The target is an acyl-CoA dehydrogenase domain protein from Alphaproteobacteria.

Target sequence: MVDAELSGVRRTGYRTQDGLRAASVSLTDVRLSSDALVGSAGAAFPLIEEVAHQGIAAVCAEMVGAMEEMHEQTVEYLKTRVQFGATLSKFQVLQHRAVDMLMAVEQARSMAMFATMMLGEKGSAERRRAMSAAKIQVGRSSRFVGQQAIQLHGGIGMTMDCKIGHYFKHATLLDLQFGGADLHLQELAEMGGLTPRVLPLPE

Starting nanobody, numbered sequentially along the chain: QVQLVESGGGLVQVGGSLRLSCVVSGSPFILYAVGWYRQAPGKRREMVADILTSGRTFYAGSVKGRFTISRDNAKKTSYLQMNNVKPEDTGVYYCRLGPNSPYWGQGTQVTVSS

Every structure and outcome here reflects a prediction model's view of the interface, not a laboratory measurement.

Does predicted binding rise after the nanobody mutations P28V and Y103I? No, it stays about flat. The starting design has no convincing pose to compare with. In the mutant, Val28 in CDR1 rests against the target's Leu199, while Ile103 in CDR3 finds no lasting partner. The starting design remains the running best.

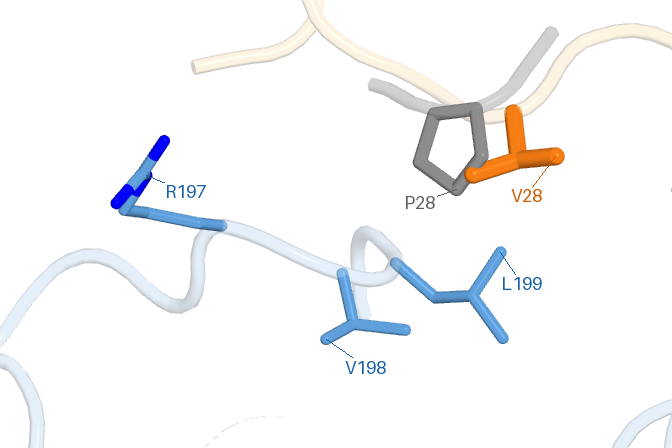
P28V beside the target's Arg197, Val198 and Leu199, with the old side chain gray, the new one orange and target residues blue. These views use one predicted model apiece and draw its polar contacts as dashes; a bond that most other predictions lack is treated as absent in the text.

Would V34A and P99Y disrupt binding to the target? No, they greatly enhance predicted binding. A defined pose emerges, with Tyr99 in CDR3 lying against the target's Asp100, Met103, Ala104, Gln107 and Phe144. It hydrogen-bonds to Asp100, and a backbone hydrogen bond links it to Gln137. Ala34 in CDR1 makes no steady contact, though it could help indirectly. The pair carries forward as the running best.

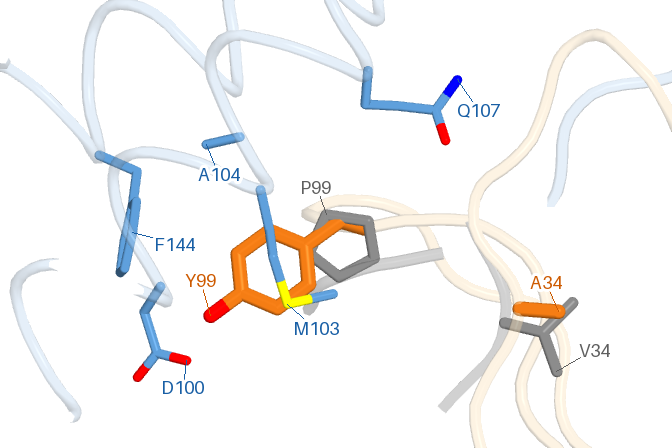
P99Y and V34A, with the target's Asp100, Met103, Ala104, Gln107 and Phe144.

If Y32F and Y99F went into the binder, would the complex be more or less stable? Less stable, by prediction. Phe32 in CDR1 touches the target's Gln107 as tyrosine did. Phe99 keeps much of its packing but loses Gln107 and the hydrogen bonds to Asp100 and Gln137, and the pose shifts. Those polar contacts may matter, but the two mutations cannot be separated.

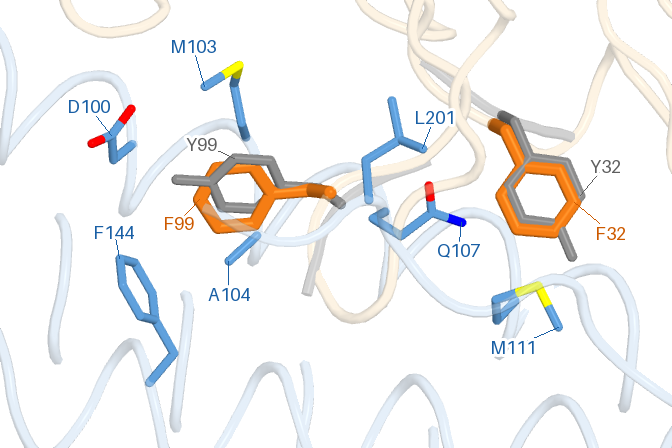
Y99F and Y32F near the target's Asp100, Met103, Gln107 and Phe144.

What effect do Y99S and Y103I have on affinity? Predicted affinity decreases. Ser99 reaches only the target's Met103, and binder position 103 lacks a steady contact before and after. As the pose moves, the binder's Thr53 gains a hydrogen bond to the target's Ser110, but CDR1 loses backbone bonds to Gln107 and Ser110. Serine is probably too small to replace the ring.

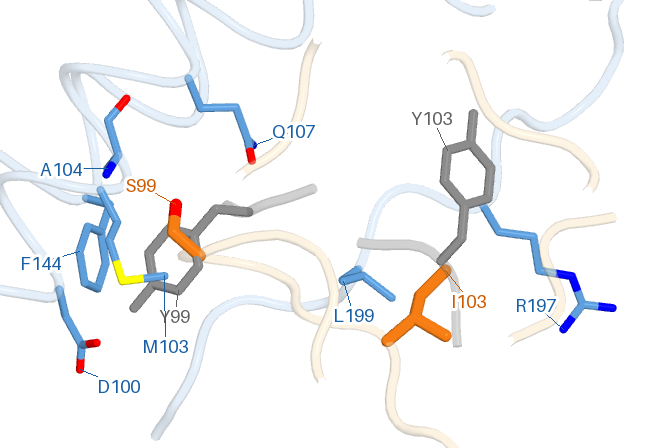
Y99S and Y103I, with the target's Met103, Gln107, Phe144 and Arg197.

Does Y99H reduce the binder's affinity? Yes, in the model it does. Histidine still meets the target's Met103, Ala104 and Phe144 and hydrogen-bonds to the backbone of Asp100, but gives up Gln107 and Gln137. The shifted binder also loses the backbone bond from its Leu31 to the target's Ser110. A smaller, more polar ring seems to fill this site less well.

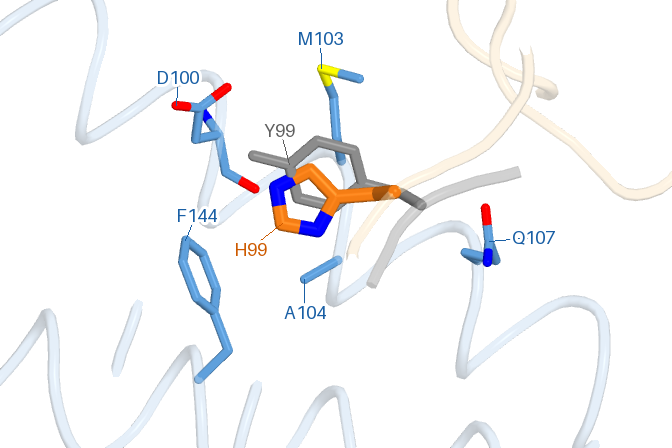
Y99H among the target's Asp100, Met103, Ala104, Gln107 and Phe144.

Is binding expected to rise after Y99I and Y103D? No, it falls sharply, and the model cannot place the binder reliably. Branched isoleucine offers neither the flat face nor the hydroxyl of Tyr99. The binder's Tyr103 had no steady contact to lose, though a new negative charge there could do harm of its own.

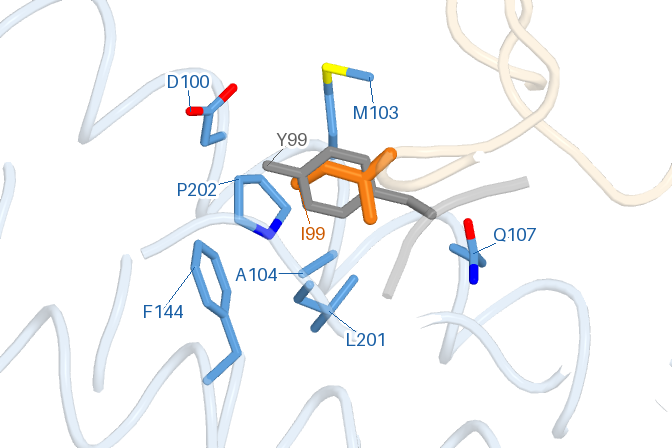
Y99I, with the target's Asp100, Met103, Ala104 and Phe144.

Would P28I disrupt binding? Yes, predicted binding is severely disrupted. Neither proline nor isoleucine holds a contact with the target here, so contacts do not explain the loss. Perhaps proline shapes CDR1, a role that could have gone unnoticed when valine was tried in a design with no settled pose.

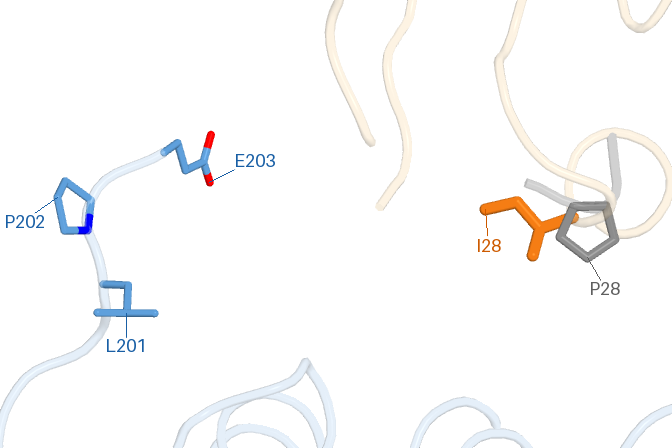
P28I, with the target's Leu201, Pro202 and Glu203.

With N100S and S101N in CDR3, would the complex be more or less stable? Far less stable in the prediction, with no dependable pose. The binder's Asn100 had packed against the target's Arg140, Ser141 and Phe144 and hydrogen-bonded to Ser141, while Ser101 bonded to Arg140. Changing both may unseat this stretch of the loop.

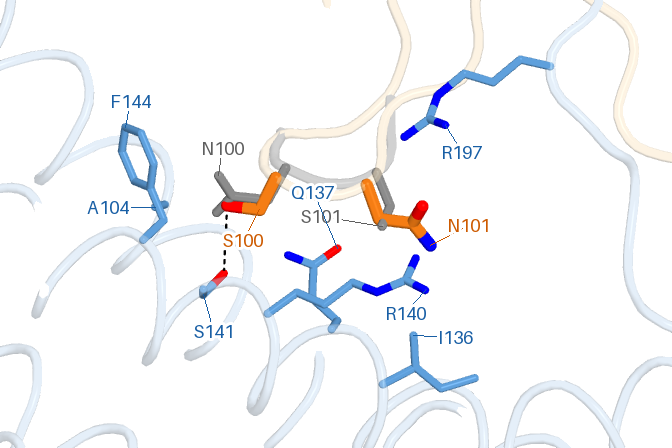
N100S and S101N near the target's Arg140, Ser141 and Phe144.

How does Y99N affect affinity? Predicted affinity drops steeply, and the pose becomes uncertain. Asparagine can form hydrogen bonds, but it lacks the broad surface that tyrosine laid against the target's Met103, Ala104 and Phe144. This single mutation suggests that polar groups alone cannot hold the site.

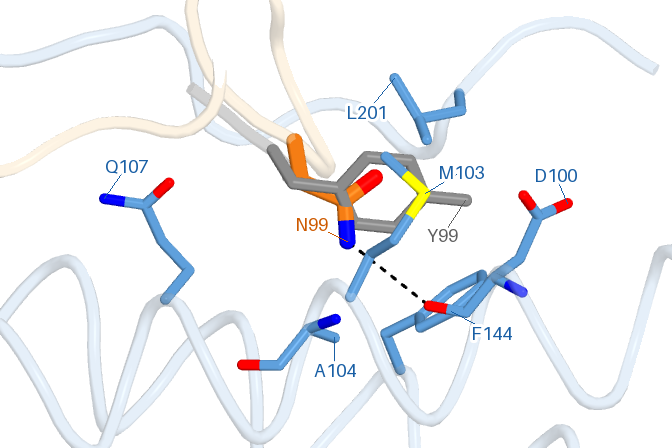
Y99N, with the target's Asp100, Met103, Ala104 and Phe144.

Do Y99R and N100Q reduce affinity? Yes, the predicted loss is large, and no trustworthy pose remains. Arginine might seem a partner for the target's Asp100, but it brings charge to a largely nonpolar patch near Arg140. Glutamine lengthens the side chain that had fitted against Ser141. Either could be responsible.

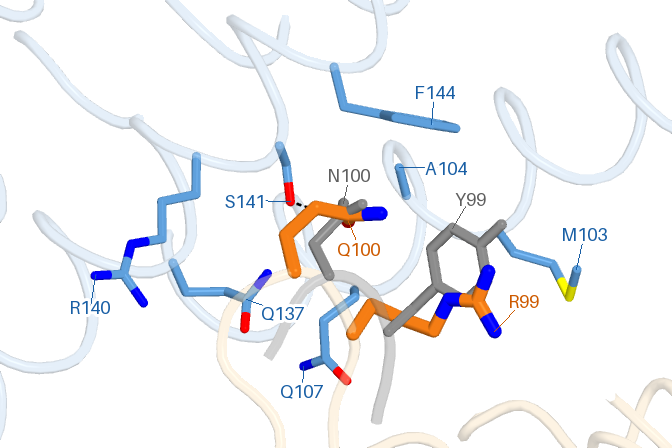
Y99R and N100Q near the target's Met103, Arg140, Ser141 and Phe144.

Does modelled binding rise after N100P? Yes, it rises. Proline keeps asparagine's packing on the target's Arg140, Ser141 and Phe144, without the hydrogen bond to Ser141. The pose adjusts: the binder's Ala33 and Arg96 reach the target's Met103, although Ser101 loses its bond to Arg140 and the binder's Asp50 approaches the like-charged Asp100. Proline may stiffen CDR3 in a useful shape. This mutant becomes the running best.

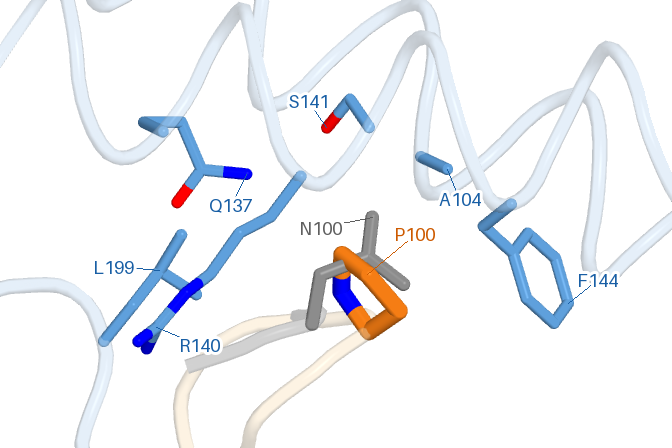
N100P beside the target's Arg140, Ser141 and Phe144.

Would S101N on its own disrupt binding? No, predicted binding looks undisturbed. Serine only grazes the target's Arg140 and Pro200, whereas asparagine settles against Arg140. The position evidently accepts a somewhat larger polar group, at least next to proline, but with no clear gain Ser101 stays.

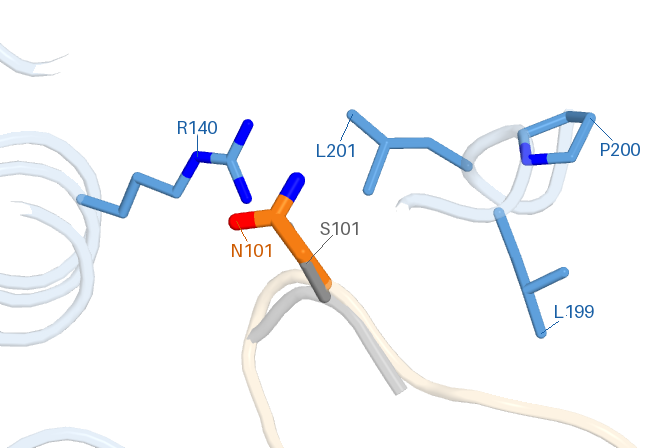
S101N, with the target's Arg140, Leu199, Pro200 and Leu201.

If A33I and T53L went in, would the complex gain or lose stability? It is predicted to be about equally stable. Ile33 in CDR1 keeps alanine's contacts and adds packing on the target's Glu106 and Gln107. Leu53 in CDR2 leans on Ser110, which threonine only brushed. However, the shifted pose parts the binder's Leu52 from the target's Leu102 and breaks the hydrogen bond from Ser54 to Glu106. Gains and losses may cancel, and neither mutation is kept.

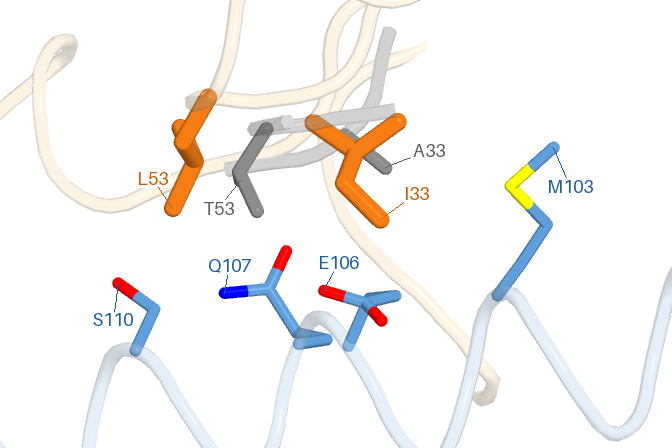
A33I and T53L, with the target's Met103, Glu106, Gln107 and Ser110.

What do L31S and S101T do to affinity? They lower predicted affinity substantially. Leu31 in CDR1 had packed on the target's Phe114, with backbone hydrogen bonds to Gln107 and Ser110. Serine retains only the Gln107 bond as the pose moves. Thr101 packs on Arg140, much as the tolerated asparagine did, so losing leucine is the likelier cause, though it is not tested alone.

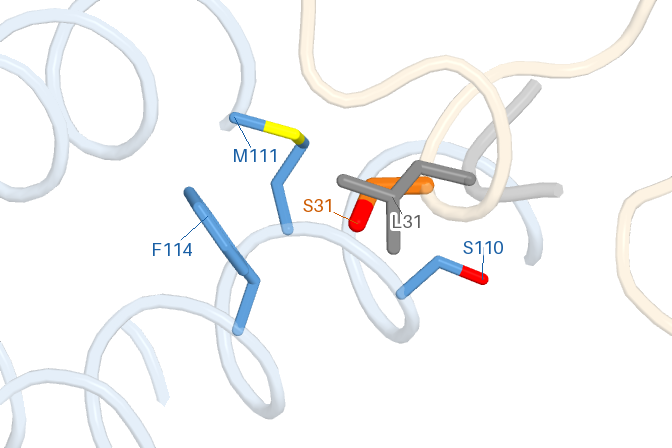
L31S near the target's Ser110, Met111 and Phe114.

Does Y32E reduce affinity? Yes, by a wide margin in the prediction. Glutamate trades tyrosine's packing on the target's Gln107 for a hydrogen bond to it and a salt bridge with Arg197. Meanwhile, the binder's Leu31 loses its backbone bond to Gln107. The new polar contacts apparently cannot repay the lost ring and the cost of drawing a charge out of water.

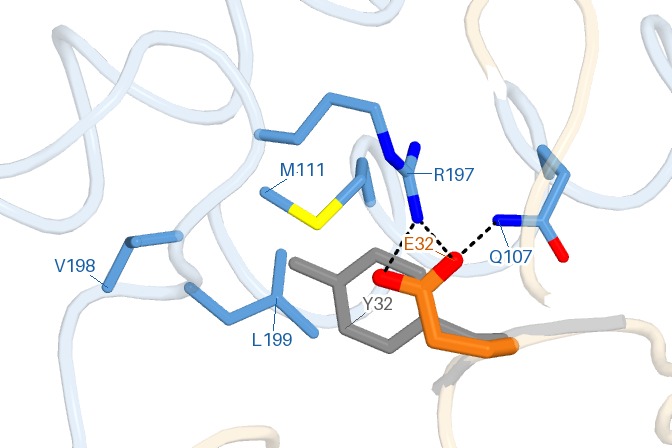
Y32E, with the target's Gln107, Met111 and Arg197.

Does computed binding rise after A33L and Y99W? Yes, it rises. Trp99 keeps tyrosine's contacts, adds a hydrogen bond to the backbone of the target's Asp100, and extends to Leu201 and Pro202. Leu33 retains Met103 and the backbone bond to Gln107, and now packs on Gln107 too. The shifted pose eases the binder's Asp50 away from the target's Asp100, though Ser54 loses its bond to Glu106. Broader packing plausibly helps, and both mutations enter the running best without either earning separate credit.

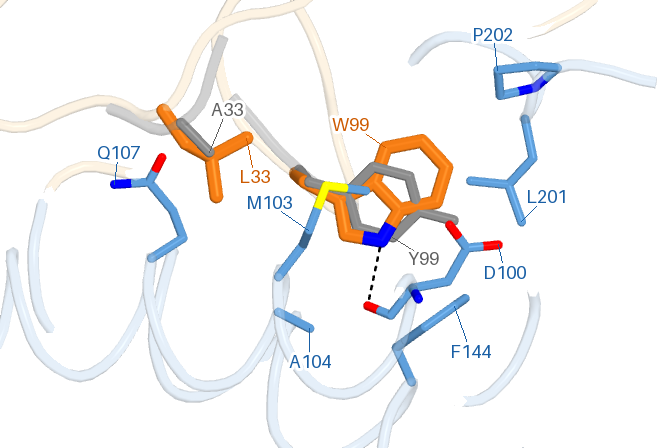
Y99W and A33L near the target's Met103, Gln107, Phe144, Leu201 and Pro202.

Would S101G disrupt binding? Yes, predicted binding is badly disrupted, and the model no longer settles on a pose. Serine had rested against the target's Arg140. Glycine removes that side chain and frees the backbone, which may loosen CDR3 in a way asparagine did not.

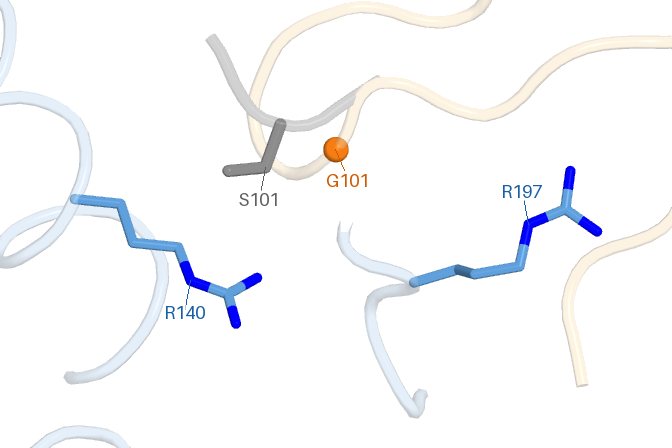
S101G laid onto the earlier design's pose, with the target's Arg140 and Arg197.

If S54R and W99Y went in, would the complex be more or less stable? About equally stable, according to the model. In CDR2, Ser54 had no steady partner, while Arg54 forms a salt bridge with the target's Glu106 but also nears the positive Arg109. Tyr99 keeps the central packing yet loses Leu201, Pro202 and the bond to Asp100's backbone. The changes may offset each other, or both may matter little. The running best stands.

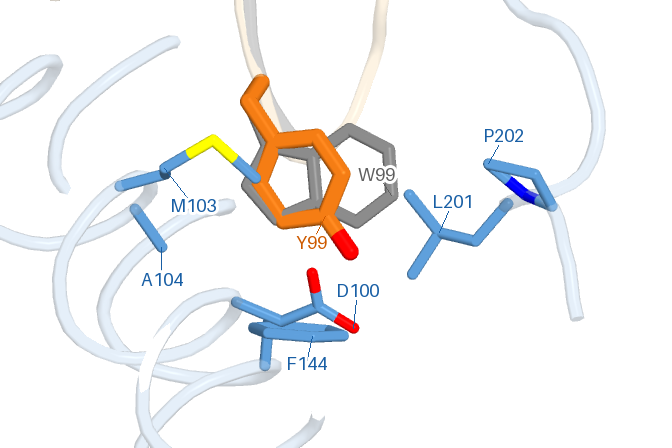
W99Y, with the target's Asp100, Met103, Phe144, Leu201 and Pro202.

The best design overall carries A33L, V34A, P99W and N100P, and is predicted to bind far better than the start, with a confidently modelled interface.

Final sequence: QVQLVESGGGLVQVGGSLRLSCVVSGSPFILYLAGWYRQAPGKRREMVADILTSGRTFYAGSVKGRFTISRDNAKKTSYLQMNNVKPEDTGVYYCRLGWPSPYWGQGTQVTVSS

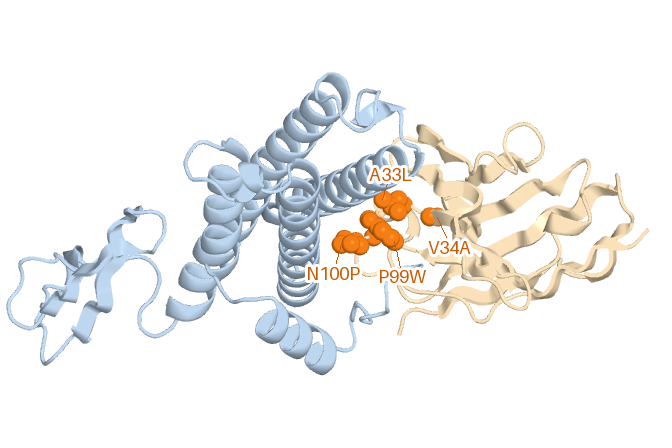
The whole final complex, with the target pale blue, the binder pale orange and the side chains that differ from the start as orange spheres.

So what does this target want? The predictions favor a large aromatic residue able to hydrogen-bond, tryptophan or tyrosine, at binder position 99, against the target's Asp100, Met103, Ala104 and Phe144. Next come proline at 100 and a small polar residue at 101, facing the target's helix around Arg140.

In CDR1, they favor Leu31 against the target's Met111 and Phe114, Tyr32 against Gln107 and a nonpolar residue such as leucine at 33, with the backbone bonds to Gln107 and Ser110 intact. Around this core, the binder's Leu52 and Phe58 lie along the target helix from Val99 to Glu106, while its Tyr37, Arg44, Tyr103 and Trp104 meet the loop from Pro196 to Glu203.

The predictions argue against small or nonaromatic residues at binder position 99, glutamate at 32, glycine at 101 and isoleucine in place of Pro28. They reward close packing and, it seems, well-shaped loops, while neither mutant with an added salt bridge comes out ahead.